Antibody substitutions against a spore coat protein

The target is a spore coat protein from Bacillales.

Target sequence: MMEPISTKELDYVTDSMSNEDLIIKQCAVLAASTQQNATHSLCMDIINVHNHHYNTLMQTLHQHVPMAPTQNYN

Starting antibody Fv, numbered sequentially along each chain: VH: QVQLVQSGAEVKKPGASVKVSCKASGYTFTDHSMHWVRQAPGQGLEWMGWIFPLLGVTNYAQKVQGRVTMTADTSTSTAYMDLRSLRSDDTAVYYCAREYSLKGLTVWGQGTTVTVSS VL: DIVMTQTPLSLSVTPGQPASISCKSSQSLRVENIGNLLYWYLQKPGQPPQLLIYEASNRASGVPDRFSGSGSGTDFTLKISRVEAEDVGIYYCMQGLQIPFTFGQGTKVEIK

This is the structural model for those sequences.
Amino acid sequence: MMEPISTKELDYVTDSMSNEDLIIKQCAVLAASTQQNATHSLCMDIINVHNHHYNTLMQTLHQHVPMAPTQNYN
Amino acid sequence: QVQLVQSGAEVKKPGASVKVSCKASGYTFTDHSMHWVRQAPGQGLEWMGWIFPLLGVTNYAQKVQGRVTMTADTSTSTAYMDLRSLRSDDTAVYYCAREYSLKGLTVWGQGTTVTVSS
Amino acid sequence: DIVMTQTPLSLSVTPGQPASISCKSSQSLRVENIGNLLYWYLQKPGQPPQLLIYEASNRASGVPDRFSGSGSGTDFTLKISRVEAEDVGIYYCMQGLQIPFTFGQGTKVEIK
Repeated sequence: MMEPISTKELDYVTDSMSNEDLIIKQCAVLAASTQQNATHSLCMDIINVHNHHYNTLMQTLHQHVPMAPTQNYN
Repeated sequence: QVQLVQSGAEVKKPGASVKVSCKASGYTFTDHSMHWVRQAPGQGLEWMGWIFPLLGVTNYAQKVQGRVTMTADTSTSTAYMDLRSLRSDDTAVYYCAREYSLKGLTVWGQGTTVTVSS
Repeated sequence: DIVMTQTPLSLSVTPGQPASISCKSSQSLRVENIGNLLYWYLQKPGQPPQLLIYEASNRASGVPDRFSGSGSGTDFTLKISRVEAEDVGIYYCMQGLQIPFTFGQGTKVEIK
């Protein structure tokens, strides 16, 4: 049985998820506007890495919020 | 085994639309851009555009801008190319092709023949 | 758009003999610290294109070593050291530097 996540730990995880999401969105804007394949390819690599980080953080929340059917949006 | 399987041949009249599907398997669909390339009968290859499936980010070749929509369904690992207001010079084999970073278009679908005739 | 020009447009080759295809781009395809974003594809009769060479000189997986690519900047060459029956088809160069990606006109290689 996993211990409940603290309010401070929850805030840290959700802030980290927000930072990952921001990086993904900024790279997506660059990927959509660039004509250069090398720049587009780099943007995609960055997006994939940070999407993996985001999903890892989401999994951490799921492991420490047992019995809760809702996802953490904040 | 990376594989791209496309929908079957289509015969259309001028002014109609066509939607070609491309089902991907053997790799993480959201990690790589999908390109669409067409080839008119007896002609060379013409790039039409690309989509990054994770976020739906697209760029289209200017020649087809305004008539094409590329989409991706990540739940079924399927890319789509919708071409509207068809003209006889849109008659071609349409290919989907997966790019692997800067290694180019490493895997191609079998092609979908679209014939536009009166 | 970057214009890709292939020569010759057609080759008739005796089996076992070498073949050489030239591809010239209207601007340099070289990217510092990466290389030349030039690609070679083979389209065998009735098949989709297949990647042979990426970044001007690297063979794709499963491509026999009789295929080699060379060149830099605007001038590129594909060589087949000994043409075999299975090498028949149309060869295309492509620039992958910027959109729209563009192809050469193709070079038809056939056995005489």

Every structure and change in binding described here is a computed prediction rather than a measurement.

Q: What happens with tyrosine in place of heavy-chain Phe52 and leucine in place of heavy-chain Val57?

A: The pair is expected to reduce affinity. In the starting design, our first baseline, both sit in CDR-H2, with Phe52 against target Met44 and Ile47 and Val57 against target Ala32. The variant cannot be placed reliably on the target, and neither substitution can be singled out.

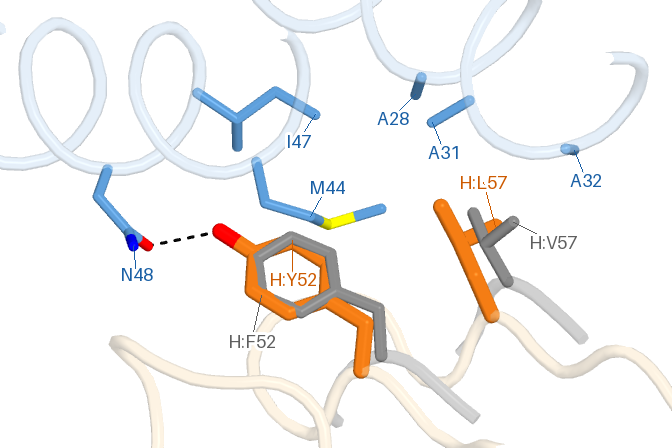
Heavy-chain Phe52 to tyrosine and Val57 to leucine near target Ala32, Met44 and Ile47, with old side chains gray, new ones orange and target residues blue. In every panel, a dashed line is a polar contact in that particular model; the text follows the consensus of the predictions, so the two can differ.

Q: What about phenylalanine in place of heavy-chain Leu55?

A: This ranks lower than the baseline. Leu55, in CDR-H2, rests against target Ile47. A rigid ring may fit there less easily, though the variant's binding position is too uncertain to tell.

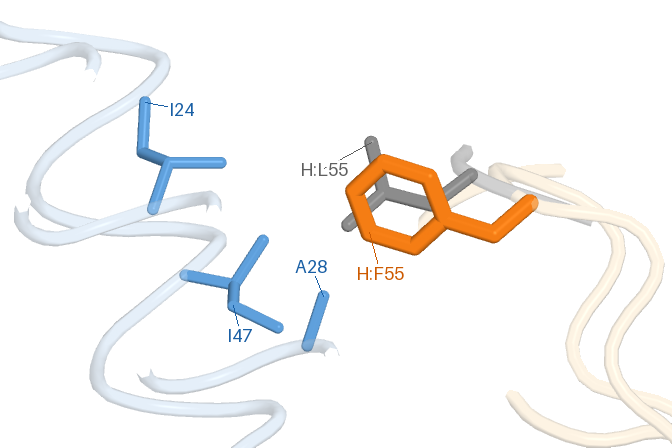
Heavy-chain Leu55 to phenylalanine, with target Ile24, Ala28 and Ile47.

Q: How does the design fare with phenylalanine in place of heavy-chain Val57 and leucine in place of heavy-chain Glu99?

A: It is expected to be a weaker binder. Glu99, in CDR-H3, hydrogen-bonds to target Asn37, which a leucine side chain cannot do, and phenylalanine adds bulk beside target Ala32. Either could matter, and no dependable model of the complex emerges.

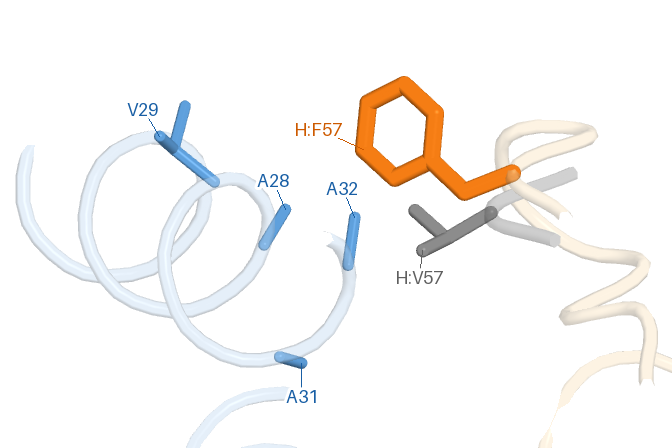
Heavy-chain Val57 to phenylalanine, with target Ala28, Ala31 and Ala32.

Q: And leucine in place of heavy-chain Val57 alone?

A: This is expected to hurt, so it could account for the first round's result. The bound arrangement is unresolved, but the helix surface at target Ala32 may leave little room for a longer side chain.

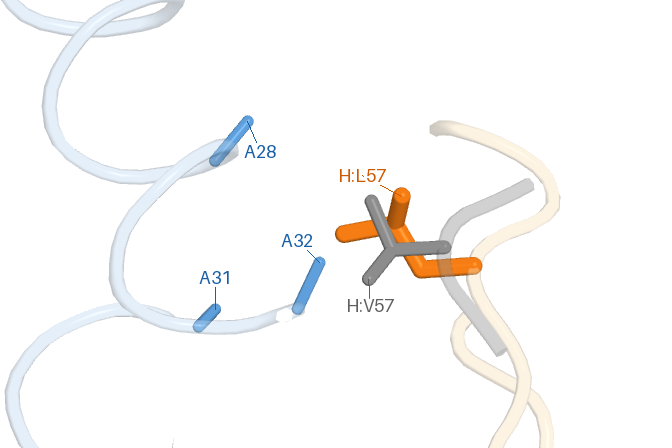
Heavy-chain Val57 to leucine, with target Ala28, Ala31 and Ala32.

Q: What does asparagine do in place of heavy-chain Leu54?

A: It is expected to reduce affinity. Leu54, in CDR-H2, lies against target Asn51, whereas asparagine only grazes target Ile47, Asn48 and Asn51. The polar replacement seems to give up close packing without earning a hydrogen bond.

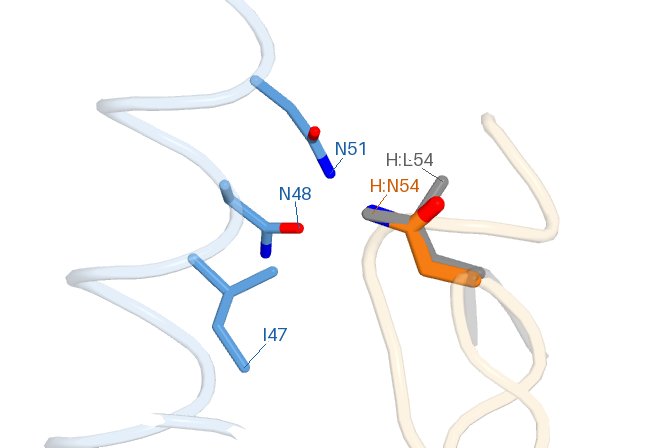
Heavy-chain Leu54 to asparagine, with target Ile47, Asn48 and Asn51.

Q: What follows from serine in place of heavy-chain Thr30?

A: The variant ranks lower. Thr30, in CDR-H1, only brushes target Asn48, and the serine version has no reliable placement. The contacts do not explain this result.

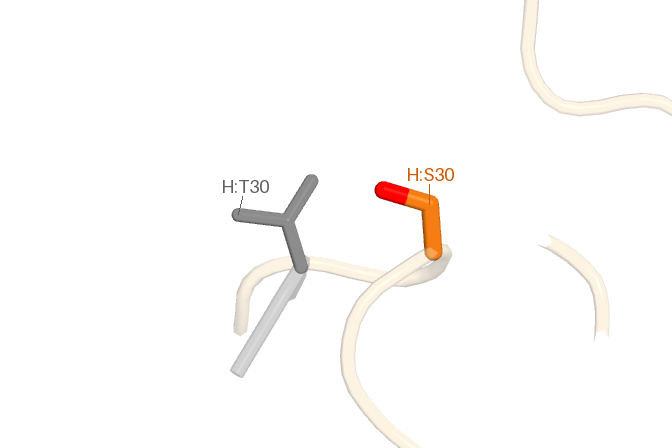
Heavy-chain Thr30 to serine, with no target residue near enough to draw.

Q: What happens with aspartate in place of heavy-chain Ser33 and tyrosine in place of heavy-chain Phe52?

A: This design is expected to be a much stronger binder, and it becomes the baseline. Asp33, in CDR-H1, keeps serine's contact with target Met44 and adds a hydrogen bond to target His40. Tyr52 keeps the ring against target Met44 and Ile47 and adds a hydrogen bond to target Asn48. Heavy-chain Asp31 also settles against that asparagine.

A carboxylate suits histidine, and a hydroxyl suits an amide. Adding these pairings while preserving packing plausibly explains the gain, though this round cannot divide the credit.

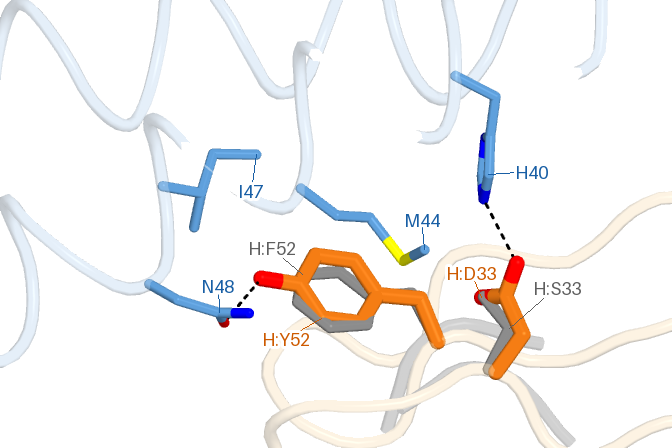
Heavy-chain Ser33 to aspartate and Phe52 to tyrosine, with target His40, Met44, Ile47 and Asn48.

Q: What about threonine in place of light-chain Ile99?

A: Affinity is expected to stay about the same, and the baseline keeps isoleucine. This CDR-L3 position retains its backbone-to-backbone hydrogen bond with target Gln35 but loses its packing there, as does heavy-chain Trp50 against target Asn37. The backbone bond may matter more than either contact.

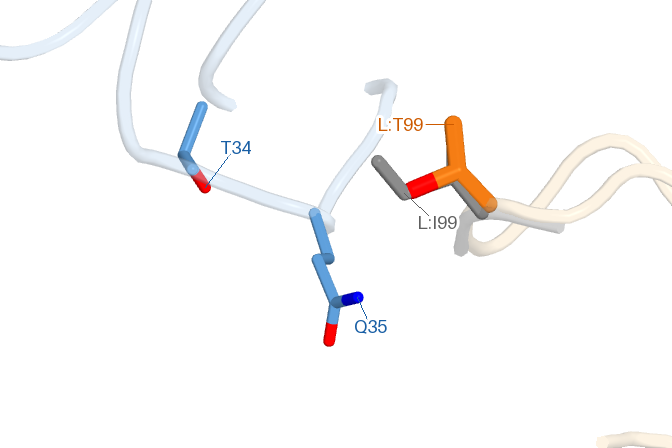
Light-chain Ile99 to threonine, with target Thr34 and Gln35.

Q: How do lysine in place of heavy-chain Asp33 and tryptophan in place of heavy-chain Tyr52 fare?

A: Together they are expected to hurt greatly. Lysine reverses the charge facing target His40, while tryptophan enlarges the ring beside target Met44 and Ile47 and removes the hydroxyl available to target Asn48. Both are possible causes, with no trustworthy structure to separate them.

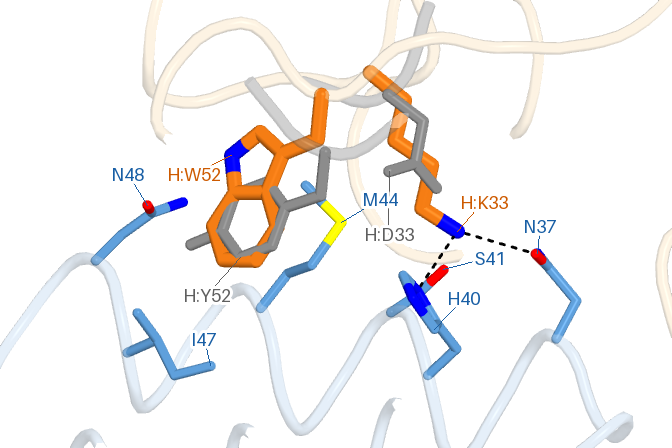
Heavy-chain Asp33 to lysine and Tyr52 to tryptophan, with target His40, Met44, Ile47 and Asn48.

Q: What does arginine do in place of heavy-chain Tyr52?

A: It is expected to reduce affinity sharply. Arginine still meets target Met44 but loses target Ile47 and the bond to target Asn48. The antibody shifts, and heavy-chain Asp33, Leu55 and Glu99 lose their respective contacts with target Met44, Ile47 and Asn37. A flexible, charged side chain appears to be a poor substitute for a ring on this hydrophobic patch.

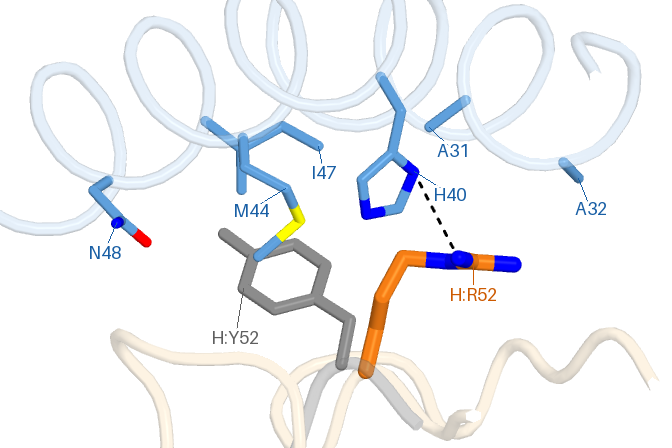
Heavy-chain Tyr52 to arginine, with target His40, Met44, Ile47 and Asn48.

Q: What follows from leucine in place of heavy-chain Trp50 and methionine in place of heavy-chain Leu54?

A: A weaker binder is expected. Trp50, in CDR-H2, covers target Asn37 and His40, while leucine scarcely reaches the histidine. Met54 keeps the contact with target Asn51 and adds target Asn48. Losing the broad ring is a likely cause, but neither substitution is tested alone.

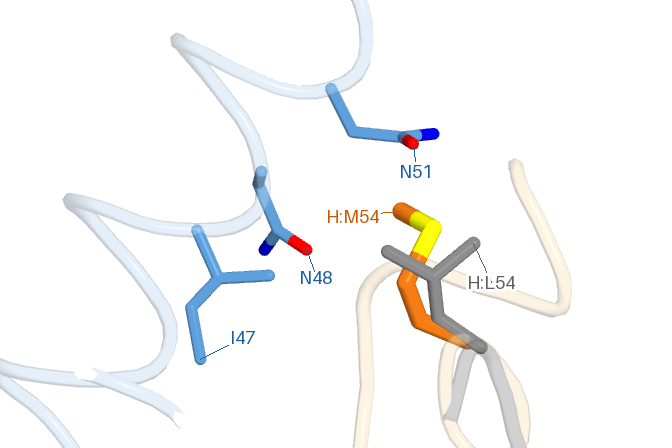
Heavy-chain Leu54 to methionine, with target Ile47, Asn48 and Asn51.

Q: What happens with threonine in place of heavy-chain Val57 and leucine in place of light-chain Ile99?

A: The combination ranks lower. Both positions keep their contacts, with target Ala32 and Gln35 respectively. Elsewhere, packing is lost between heavy-chain Trp50 and target Asn37, heavy-chain Leu55 and target Ile47, and light-chain Gln98 and target Gln36. Even similarly sized replacements may loosen their surroundings.

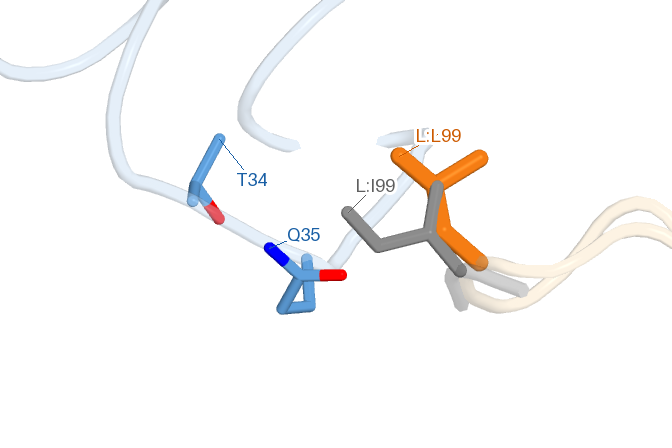
Light-chain Ile99 to leucine, with target Thr34 and Gln35.

Q: What about glutamate in place of heavy-chain Asp31?

A: It is expected to enhance affinity and joins the baseline. Either residue at this CDR-H1 position lies against target Asn48 and hydrogen-bonds to it through the antibody backbone. Glutamate offers the same charge with more reach, but the unchanged contacts leave the gain unexplained.

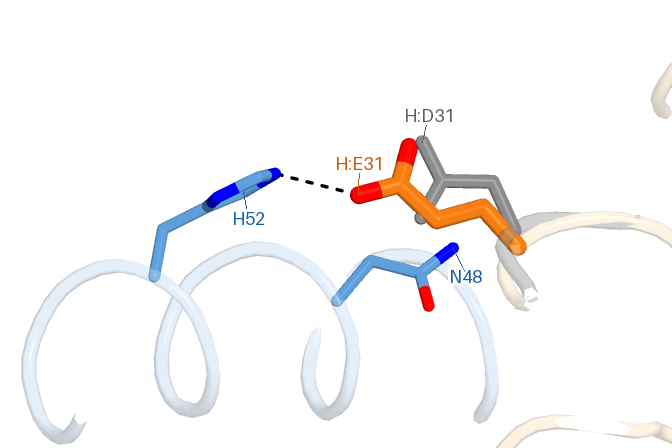
Heavy-chain Asp31 to glutamate, with target Asn48 and His52.

Q: How does phenylalanine fare in place of heavy-chain Tyr52?

A: The reversal is expected to hurt. The ring still rests on target Met44 and Ile47, but the hydrogen bond to target Asn48 disappears, and heavy-chain Leu102 loses its packing against target Ala38. This round isolates the tyrosine hydroxyl and supports a contribution of its own.

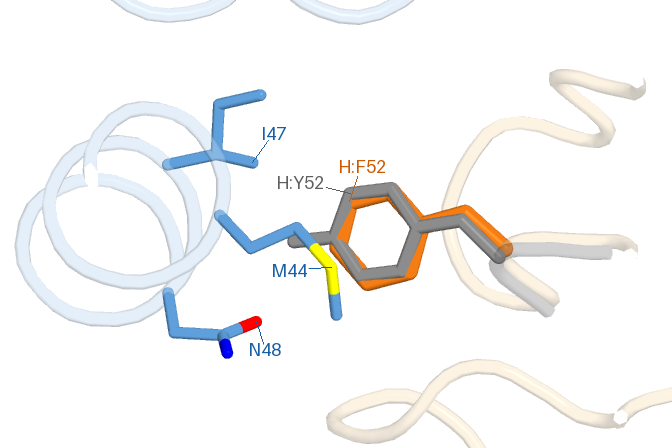
Heavy-chain Tyr52 to phenylalanine, with target Met44, Ile47 and Asn48.

Q: What does isoleucine do in place of heavy-chain Leu54?

A: The design ranks lower. Contact with target Asn51 persists, and heavy-chain Tyr52 even gains a hydrogen bond to the backbone of target Met44, so the contacts do not account for the drop. Branching closer to the backbone may suit this loop less well.

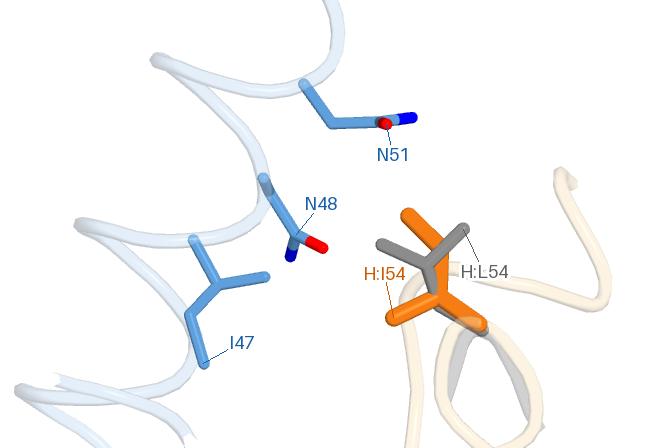
Heavy-chain Leu54 to isoleucine, with target Ile47, Asn48 and Asn51.

Q: With heavy-chain Glu31 now present, what happens with arginine in place of heavy-chain Tyr52?

A: A much weaker binder is again expected. This time no convincing bound structure results. As before, losing the ring against target Met44 and Ile47 and the bond to target Asn48 is a plausible reason.

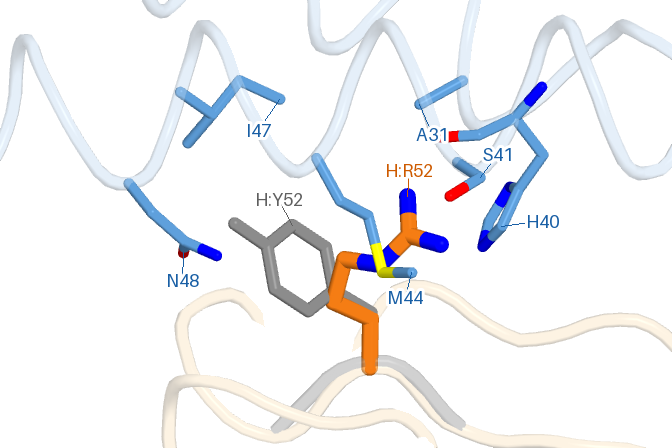
Heavy-chain Tyr52 to arginine, laid onto the earlier design's pose, with target Met44, Ile47 and Asn48.

Q: What about glycine in place of heavy-chain Asp33 and leucine in place of heavy-chain Trp50?

A: The pair ranks far lower. Glycine has no side chain to offer target His40 or Met44, and leucine has less surface than tryptophan for target Asn37 and His40. Weakening both partners of that histidine may be the cause, although the variant's placement is uncertain.

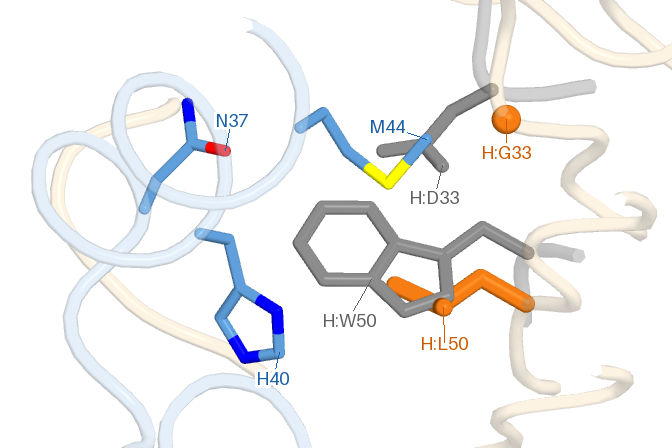
Heavy-chain Asp33 to glycine and Trp50 to leucine, with target Asn37, His40 and Met44.

The best design overall carries heavy-chain Glu31, Asp33 and Tyr52, with the light chain unchanged. It is expected to be a much stronger binder than the start, and its interface is modelled with moderate confidence.

Final sequence: VH: QVQLVQSGAEVKKPGASVKVSCKASGYTFTEHDMHWVRQAPGQGLEWMGWIYPLLGVTNYAQKVQGRVTMTADTSTSTAYMDLRSLRSDDTAVYYCAREYSLKGLTVWGQGTTVTVSS VL: DIVMTQTPLSLSVTPGQPASISCKSSQSLRVENIGNLLYWYLQKPGQPPQLLIYEASNRASGVPDRFSGSGSGTDFTLKISRVEAEDVGIYYCMQGLQIPFTFGQGTKVEIK

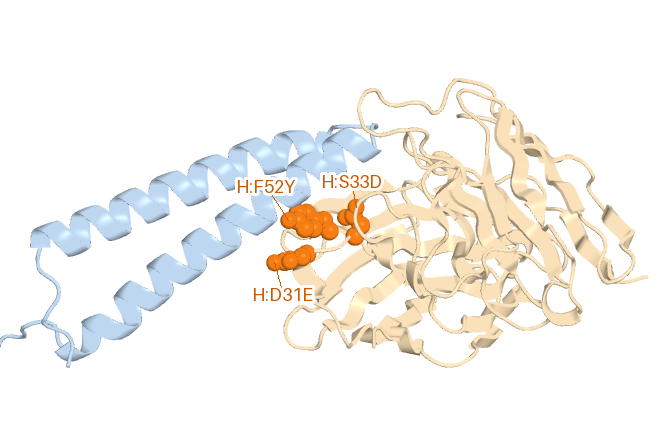
The whole final complex, with the target pale blue, the antibody pale orange and side chains that differ from the start as orange spheres.

Against this target, the predictions favor covering the hydrophobic helix surface at its Met44 and Ile47 while hydrogen-bonding to the polar residues on either side. That means tyrosine at heavy-chain 52, reaching target Asn48, together with aspartate at heavy-chain 33, reaching target His40, although the aspartate is never tested alone. Glutamate is preferred to aspartate at heavy-chain 31. Around these, the predictions favor keeping the broad ring of heavy-chain Trp50 and the aliphatic heavy-chain Leu54, Leu55 and Val57.

Target Asn37 is another focus of the modelled interface, with hydrogen bonds from heavy-chain Glu99 and the backbones of light-chain Gly96 and Leu97, and packing from heavy-chain Leu102 and light-chain Phe101. None of these is varied alone. Light-chain 99 holds target Gln35 through its backbone and tolerates threonine.

The predictions argue most strongly against arginine at heavy-chain 52 and against the paired substitutions that remove Asp33 along with Trp50 or Tyr52. On the same chain, they also disfavor losing the Tyr52 hydroxyl, adding bulk at 55 or 57, asparagine or isoleucine at 54, and serine at 30.